# Reading a nanobody interface with ApaG

The target is protein ApaG from Asticcacaulis: MPYQHTSHGITVSVEVDYVPQEESGHDDRYLWAYHITLINGSDEVVQLKTRHWDIMDGLGRVQVVEGPGVVGEVPILRPGQAYTYSSGCPLPTPSGSMGGYYMFERDDGVALRVKIPDFSLDLPDIRRVLN

The starting nanobody, numbered sequentially like the target: QVQLVESGGGLVQPRGSLRLSCAASGFTFSIYAMSWYRQAPGKEREMVSTIQSGSGSTNYSDSVKGRFTISRDNAKNTVYLHMNSLKPEDTAVYYCNADDPLESPWGQGTQVTVSS

The predicted pose of the binder on its target:
């Protein structure tokens, strides 16, 4: 089931997949791909300006990632428009979580904080598959 | 360890063309969006172009739209920037990067100089 949250009429949906890796590095690194869909369900034109990620590994260590835009873009969403992007999150542990927020701006300059729902980074359940 | 190595820059006349390459290693290239940035002396680094993973969707800054083309080859872990109709204003060091949330280091970049 995708993770989903709506703030100010803007819906953030997240799907996540574990990426089994043959050659991601020499350390025991674990990798997930995440897929974000942003839908502007409001009556306003908005533009994504910044992102803020809180990333927690399986040992409870937190990394904060902040910056302008997403994947090098600052998308403008008109009412009813959607924007989709994907990226990856490597962790040193086989589990963790991500969450945070985007800062959007309305055409009139009003800033909107739009929550990214917390989602788990887990290994697939392999107990039944291996046996 | 993550490495990004840019190449293909040089001195070129106005309205000329160049093709930049960025060889990536140390991470799973195919799942990340890749971007080209540039930095002219005394200016901030700015986004030039982005190509998303999966869909291959592309985006360009207004200053290069219609002149530059980004592409990627996941089998070679390489992203390209084909630059046409070059202008003196395109003079900069060009960098590639995998942004969010991978904290890849910046490479040395590749210098593009368009004579005036």
């Amino acid at each position: 089931m995708p993770y989903q949250h709506t703030s100010h009429g803007i819906t953030v949906s997240v799907e996540v997949d574990y990426v089994p890796q043959e050659e991601s590095g020499h350390d025991d690194r674990y990798l997930w791909a995440y897929h974000i869909t942003l839908i502007n369900g409001s009556d306003e034109v908005v533009q994504l300006k910044t992102r803020h990620w809180d990333i927690m590994d399986g040992l409870g260590r937190v990394q904060v990632v902040e910056g302008p835009g997403v994947v090098g873009e600052v998308p403008i969403l008109r009412p009813g428009q959607a924007y989709t992007y994907s990226s990856g999150c490597p962790l040193p542990t086989p589990s963790g979580s991500m969450g945070g927020y985007y800062m959007f701006e309305r055409d009139d300059g009003v800033a909107l904080r739009v929550k990214i729902p917390d989602f788990s980074l887990d290994l697939p359940d392999i107990r039944r598959v291996l046996n | 360890q993550v490495q990004l190595v840019e190449s293909g820059g040089g001195l070129v006349q106005p309205r000329g063309s160049l093709r930049l390459s960025c060889a990536a290693s140390g991470f799973t290239f195919s799942i990340y969006a890749m971007s080209w940035y540039r930095q002219a002396p005394g200016k901030e680094r700015e986004m030039v172009s982005t190509i998303q993973s999966g869909s291959g969707s592309t985006n360009y800054s207004d200053s290069v739209k219609g002149r530059f083309t980004i592409s990627r080859d996941n089998a070679k872990n390489t992203v390209y920037l084909h630059m046409n109709s070059l202008k003196p204003e395109d003079t900069a060091v060009y960098y590639c990067n995998a942004d969010d949330p991978l904290e890849s280091p910046w490479g040395q970049g590749t210098q593009v100089t368009v004579s005036s």

All structures and outcomes here are computed predictions, and none has been tested by experiment.

## The CDR loops and the target's strands

The first variant combines p.Tyr32Gln and p.Pro101Met. Binder Tyr32, in CDR1, rests on target Gly88, while Pro101, in CDR3, meets target Tyr34, Ile55, Val65 and Gly88. Does this pair tighten or loosen the modelled complex?

Prediction: It loosens the complex greatly, and no reliable pose emerges. Two rings become flexible chains, which may spoil the fit, though neither mutation can be blamed alone. The starting nanobody remains the template, the best design so far and the basis of the next variant.

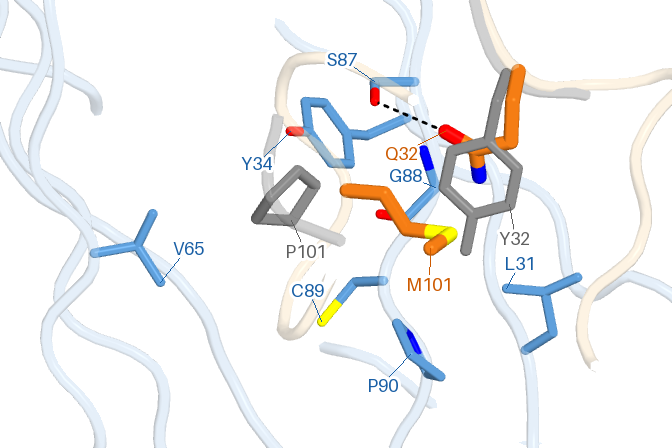
Mutations p.Pro101Met and p.Tyr32Gln near target Tyr34, Val65 and Gly88, with old side chains gray, new ones orange and target residues blue. Throughout, dashed lines are the polar contacts of just the one model drawn; the text follows the consensus of the predictions, so the two can differ.

Binder Ser35 grazes target Val71 and Gly72, and binder Gln52, in CDR2, hydrogen-bonds to target Tyr83 and leans on Tyr85. Rank p.Ser35Gly with p.Gln52His against the template: which binds more strongly?

Prediction: The template binds more strongly. His52 hydrogen-bonds to target Glu73 and Tyr83, but Gly35 makes no lasting contact, and binder Thr50 loses its hydrogen bond to the target's Val71 backbone. That lost bond may outweigh what histidine adds.

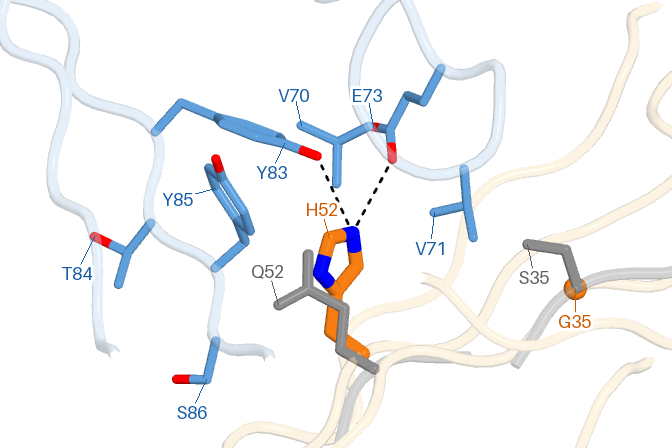
Mutations p.Gln52His and p.Ser35Gly near target Val71, Glu73, Tyr83 and Tyr85.

Would the nanobody bind better or worse after p.Tyr32Trp, which enlarges the ring lying on target Gly88?

Prediction: Worse. Trp32 still covers Gly88, but binder Ile31 loses target Ala33, binder Pro101 loses target Tyr34, and the bond from binder Thr50 to target Val71 disappears. The larger ring probably nudges the surrounding loops out of place.

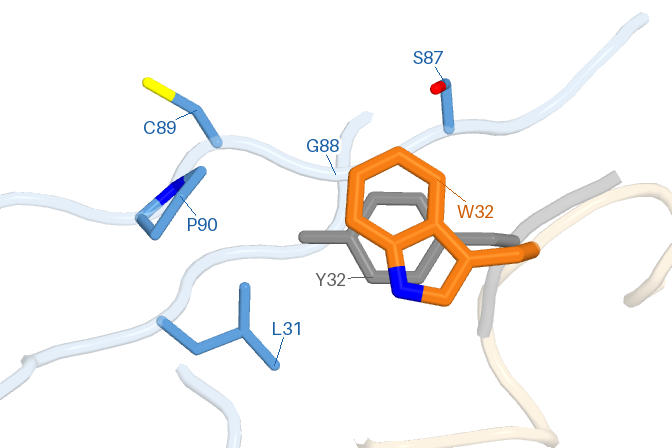
Mutation p.Tyr32Trp beside target Ser87, Gly88 and Pro90.

## Around target Val71 and Leu31

Binder Thr50 bonds to the backbone of target Val71, while binder Asp100 only brushes target Arg51, Ser87 and Gly88. Do p.Thr50Tyr and p.Asp100Gln tighten or loosen the complex?

Prediction: They loosen it severely, leaving the nanobody's placement uncertain. Tyrosine may be too bulky so close to the target backbone, and glutamine removes a negative charge near an arginine. Either could contribute.

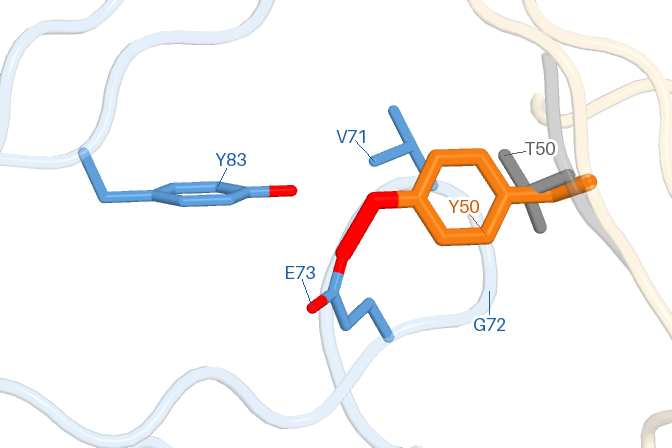
Mutation p.Thr50Tyr near target Val71, Gly72 and Glu73.

In CDR1, Thr28 sits against target Leu31 and Tyr32 against target Gly88. Which binds more strongly, the template or a variant with p.Thr28Ser and p.Tyr32Lys?

Prediction: The template appears stronger. Ser28 merely skims target Glu23, Ser24, His26 and Leu31, while Lys32 hydrogen-bonds to the Gly88 backbone. The new bond apparently cannot repay the packing of a methyl group and an aromatic ring.

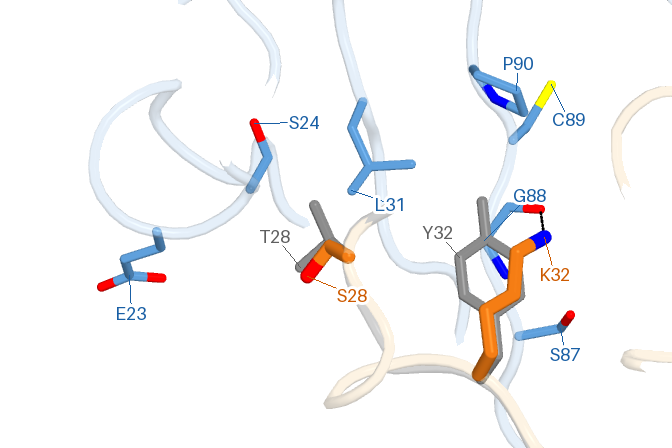
Mutations p.Thr28Ser and p.Tyr32Lys near target Glu23, Leu31 and Gly88.

Would binding be better or worse after p.Gln52Ser, which shortens the side chain that reaches target Tyr83 and Tyr85?

Prediction: Far worse, with no dependable pose to inspect. Serine can form hydrogen bonds, but it is probably too short to reach these tyrosines as glutamine does.

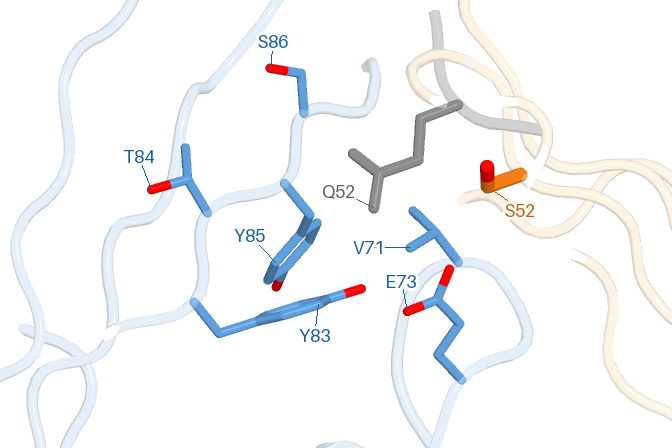
Mutation p.Gln52Ser near target Glu73, Tyr83 and Tyr85.

Now take p.Tyr32Phe, p.Ala33Thr, p.Ser35Leu and p.Thr50Leu together. Binder Tyr32 covers target Gly88, while binder Ala33, Ser35 and Thr50 gather around target Val71. Does the complex tighten or loosen?

Prediction: It loosens sharply, and the model cannot place the nanobody with confidence. Larger side chains may crowd Val71, and leucine lacks the hydroxyl that Thr50 offers to the target backbone. The individual effects cannot be separated.

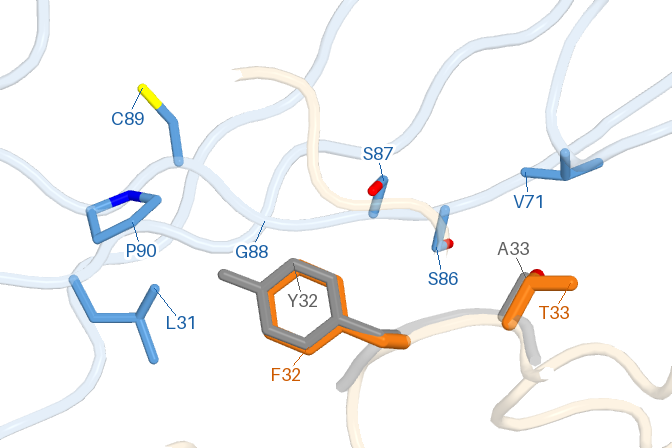
Mutations p.Tyr32Phe and p.Ala33Thr near target Val71, Ser87 and Gly88.

Mutations p.Thr28Lys and p.Tyr32Val replace the CDR1 residues touching target Leu31 and Gly88. How does this variant rank against the template?

Prediction: The template binds far more strongly, and the variant has no convincing pose. A charged lysine may suit the leucine contact poorly, while valine offers much less surface than tyrosine.

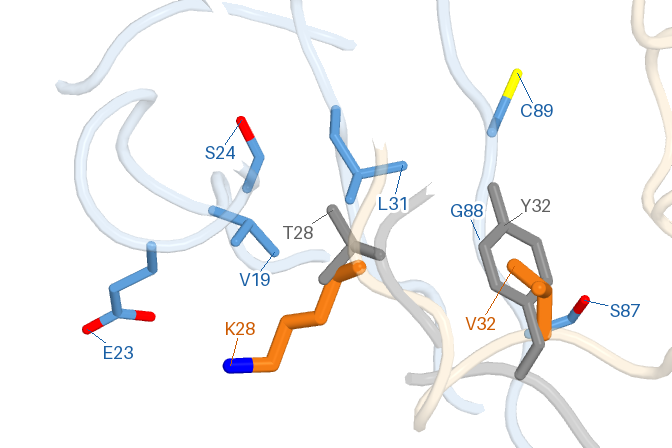
Mutations p.Thr28Lys and p.Tyr32Val near target Val19, Leu31 and Gly88.

## CDR1 and its neighbouring loops

Binder Ile31 contacts target Leu31 and Ala33, and binder Gln52 engages target Tyr83 and Tyr85. Would the nanobody bind better or worse after p.Ile31Val and p.Gln52His?

Prediction: Better, and this variant becomes the template. Val31 keeps the Ala33 contact, and His52 hydrogen-bonds to target Glu73, whose carboxylate is a good partner for a histidine donor. His52 also appears in the weaker variant with Gly35, so its value may depend on its neighbours, or the gain may come from valine.

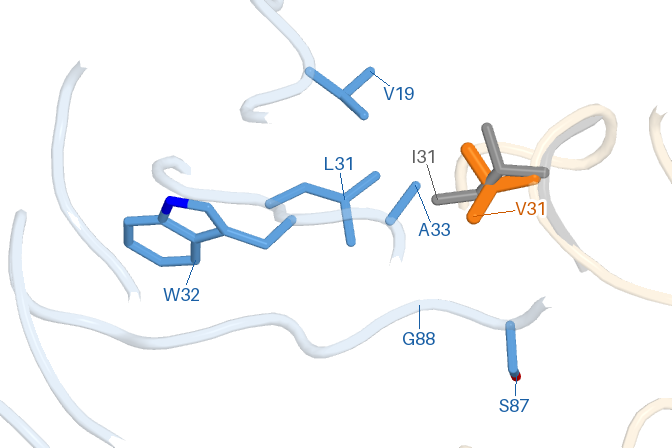
Mutation p.Ile31Val near target Val19, Leu31 and Ala33.

On this template, does p.Tyr32Val alone, replacing the ring over target Gly88, tighten or loosen the complex?

Prediction: It loosens the complex greatly, and no trustworthy pose remains. Glycine leaves the target's backbone exposed, and a flat ring probably covers that surface better than a short, branched side chain.

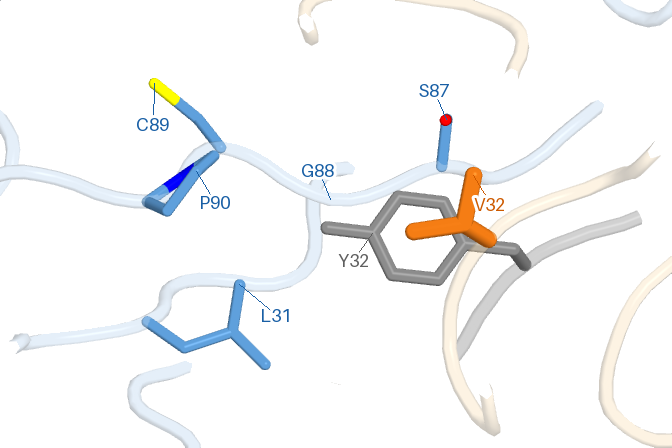
Mutation p.Tyr32Val beside target Ser87, Gly88 and Cys89.

Binder Val31 touches target Ala33, and binder Pro101 touches target Tyr34 and Gly88. Rank p.Val31Gln with p.Pro101Glu against the template: which is stronger?

Prediction: The template, by a wide margin. The variant's binding geometry is unresolved. Both mutations put polar groups at largely nonpolar contacts, where shedding water may cost more than binding returns.

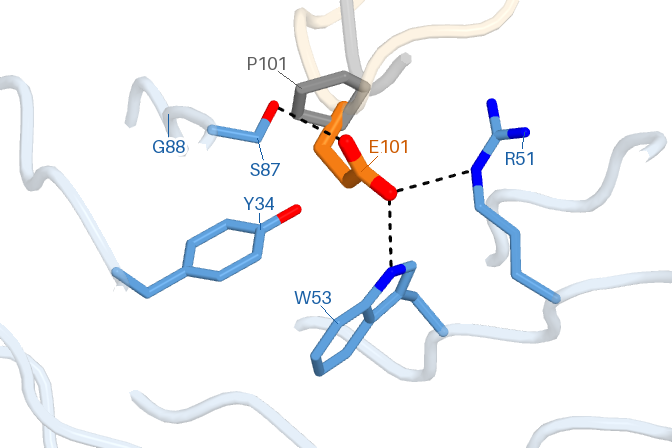
Mutation p.Pro101Glu near target Tyr34, Arg51 and Trp53.

## CDR3 and the CDR2 flank

Binder Glu103, in CDR3, lies against target Val65. Would binding be better or worse after p.Glu103Gly?

Prediction: Worse. Gly103 has no persistent contact with the target. The carbon stem of glutamate probably supplies useful packing, and glycine may also make the loop too flexible.

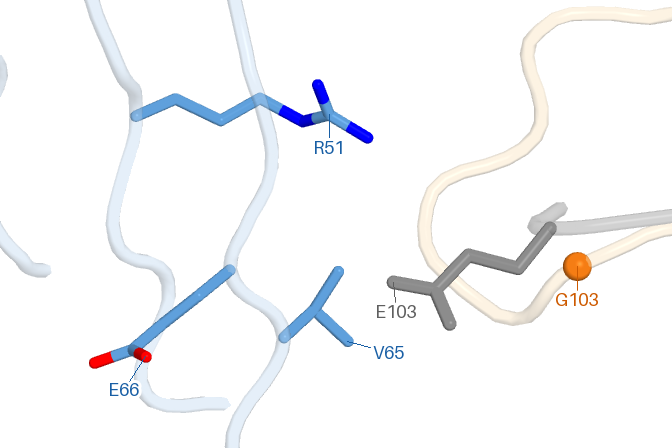
Mutation p.Glu103Gly near target Arg51, Val65 and Glu66.

In CDR2, Ser53 lightly touches target Ser86, and Asn59 rests against target Glu73. Do p.Ser53Lys and p.Asn59Gly tighten or loosen the complex?

Prediction: They loosen it drastically, and the model settles on no clear pose. Lysine may lack room beside the target strand, while glycine removes the side chain that meets Glu73.

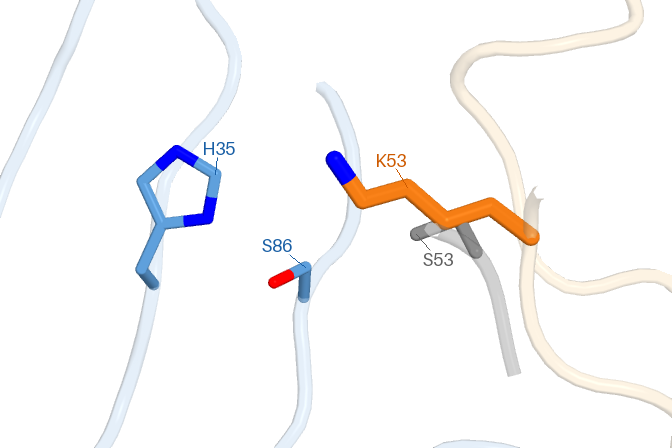
Mutation p.Ser53Lys near target His35 and Ser86.

Binder Pro101 still sits against target Tyr34 and Gly88. Which binds more strongly, the template or the p.Pro101Leu variant?

Prediction: The variant appears stronger and becomes the template. Leu101 holds no steady contact, although binder Asp100 now packs against target Ser87. The contacts do not readily explain the gain. Removing proline's backbone constraint may let CDR3 settle differently.

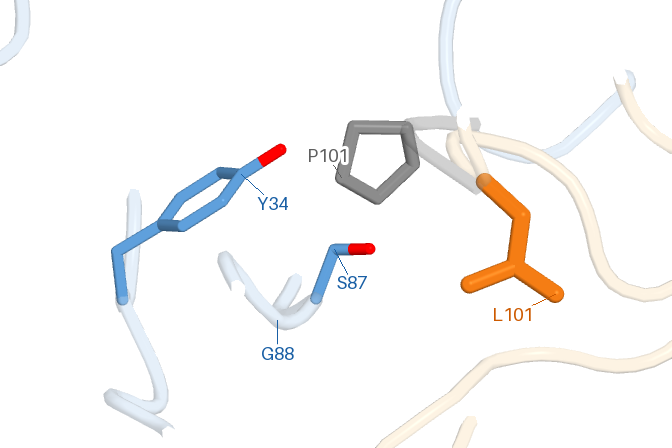
Mutation p.Pro101Leu near target Tyr34, Ser87 and Gly88.

Binder Asn59 contacts target Glu73, and binder Asp99 contacts target Val71. Binder Asp100 forms a salt bridge with target Arg51 and touches Ser87, while binder Leu101 has no stable partner. Would binding be better or worse after p.Asn59Ala, p.Asp99Glu, p.Asp100Leu and p.Leu101Ile?

Prediction: Better, and all four mutations enter the template. Glu99 takes over the Arg51 salt bridge, packs against target Val70 and Val71, hydrogen-bonds to the Val71 backbone, and bonds through its own backbone to Ser87. Ile101 nestles among target Trp53, Ile55, Cys89, Pro90 and Met98. Ala59 retains Glu73, whereas Leu100 makes no lasting contact. Elsewhere, binder Ser35 gains a bond to the Val71 backbone, and binder Val31 and Leu102 reach target Val19 and Pro90, respectively. The longer acid and the hydrophobic packing are plausible causes, but neither is tested alone.

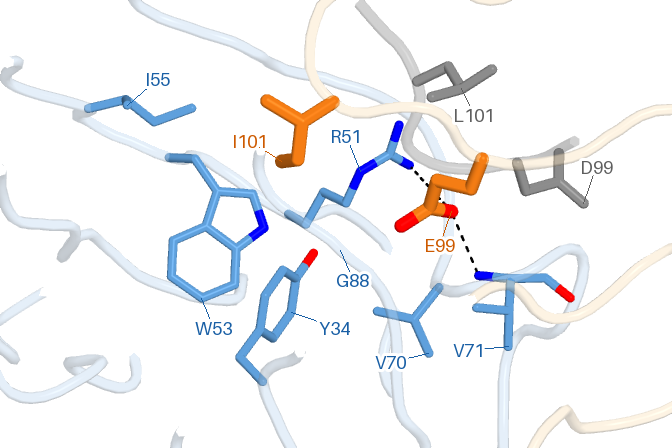
Mutations p.Leu101Ile and p.Asp99Glu near target Arg51, Trp53, Ile55 and Val71.

## Target Gly88 and its surroundings

Binder Tyr32 now spans target Ser87 and Gly88. Does removing its side chain with p.Tyr32Gly tighten or loosen the complex?

Prediction: It loosens the complex greatly. Gly32 scarcely reaches the strand. Binder Leu100 and Ile101 gain contacts with Gly88, but binder Thr28 loses target Leu31 and binder Ser35 loses its bond to target Val71. The ring probably helps position the other contacts as well as making its own.

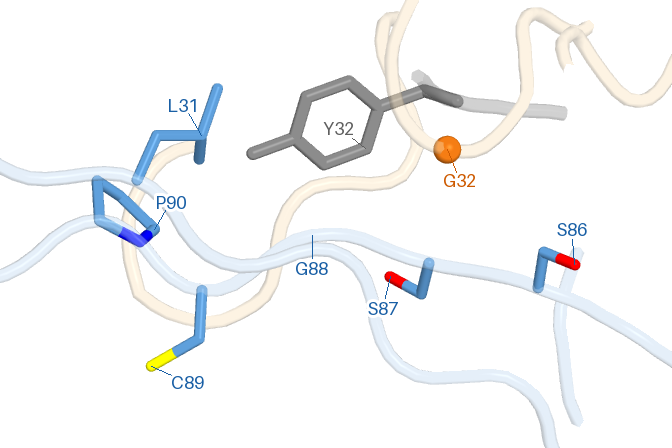
Mutation p.Tyr32Gly beside target Ser86, Ser87 and Gly88.

Binder Gly26 grazes target His26, and binder His52 engages target Glu73 and Tyr85. In CDR3, Ile101 fills the patch around target Trp53, and Leu102 meets target Gln63 and Pro90. How does a variant with p.Gly26Arg, p.His52Lys, p.Ile101Leu and p.Leu102Lys rank against the template?

Prediction: The template binds far more strongly. The pose shifts, with Arg26 just brushing target Gly25 and Lys52 bonding to the target's Thr84 backbone instead of Glu73. Leu101 keeps target Trp53 and Ile55 but loses Cys89, Pro90 and Met98, while Lys102 bonds to the Pro90 backbone. CDR1 gains contacts at target Glu23 and Ser24 but gives up Leu31, Ala33 and Gly88. The new contacts apparently do not make up for the displaced packing.

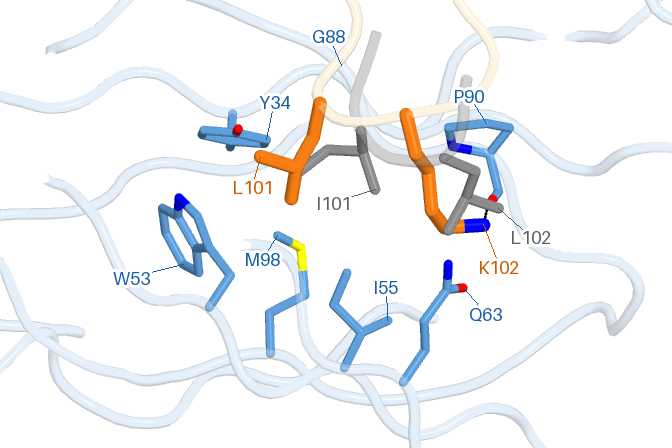
Mutations p.Ile101Leu and p.Leu102Lys near target Trp53, Ile55, Gln63 and Pro90.

## The whole interface

The best design carries p.Ile31Val, p.Gln52His, p.Asn59Ala, p.Asp99Glu, p.Asp100Leu and p.Pro101Ile. It has a confidently modelled interface and is predicted to bind far better than the starting nanobody.

Its sequence: QVQLVESGGGLVQPRGSLRLSCAASGFTFSVYAMSWYRQAPGKEREMVSTIHSGSGSTAYSDSVKGRFTISRDNAKNTVYLHMNSLKPEDTAVYYCNAELILESPWGQGTQVTVSS

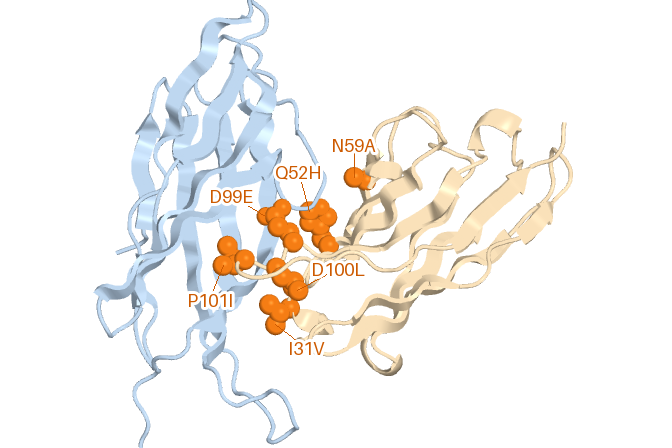
The final complex, with the target pale blue, the binder pale orange and side chains that differ from the start as orange spheres.

What does ApaG want from a binder? The predictions most clearly favor tyrosine at binder position 32, over target Ser87 and Gly88, since tryptophan, valine and glycine each do worse as single mutations. Beside it, the favored design has Thr28 against target Leu31 and a compact hydrophobic residue at 31 against target Val19 and Ala33.

Around target Val71, the predictions favor the small binder residues Ala33, Ser35 and Thr50, the last two bonding to its backbone. Position 52 appears to need a polar side chain with enough reach, such as histidine directed at target Glu73. In CDR3, the favored combination places glutamate at 99 against target Arg51, isoleucine at 101 on the hydrophobic patch around target Trp53, and leucine at 102 against target Pro90.

The predictions argue against shortening position 52 to serine or 103 to glycine. Less certainly, because the evidence comes from combined mutations, they also disfavor bulk around target Val71, polar residues at binder positions 31 and 101, and added lysines along the interface.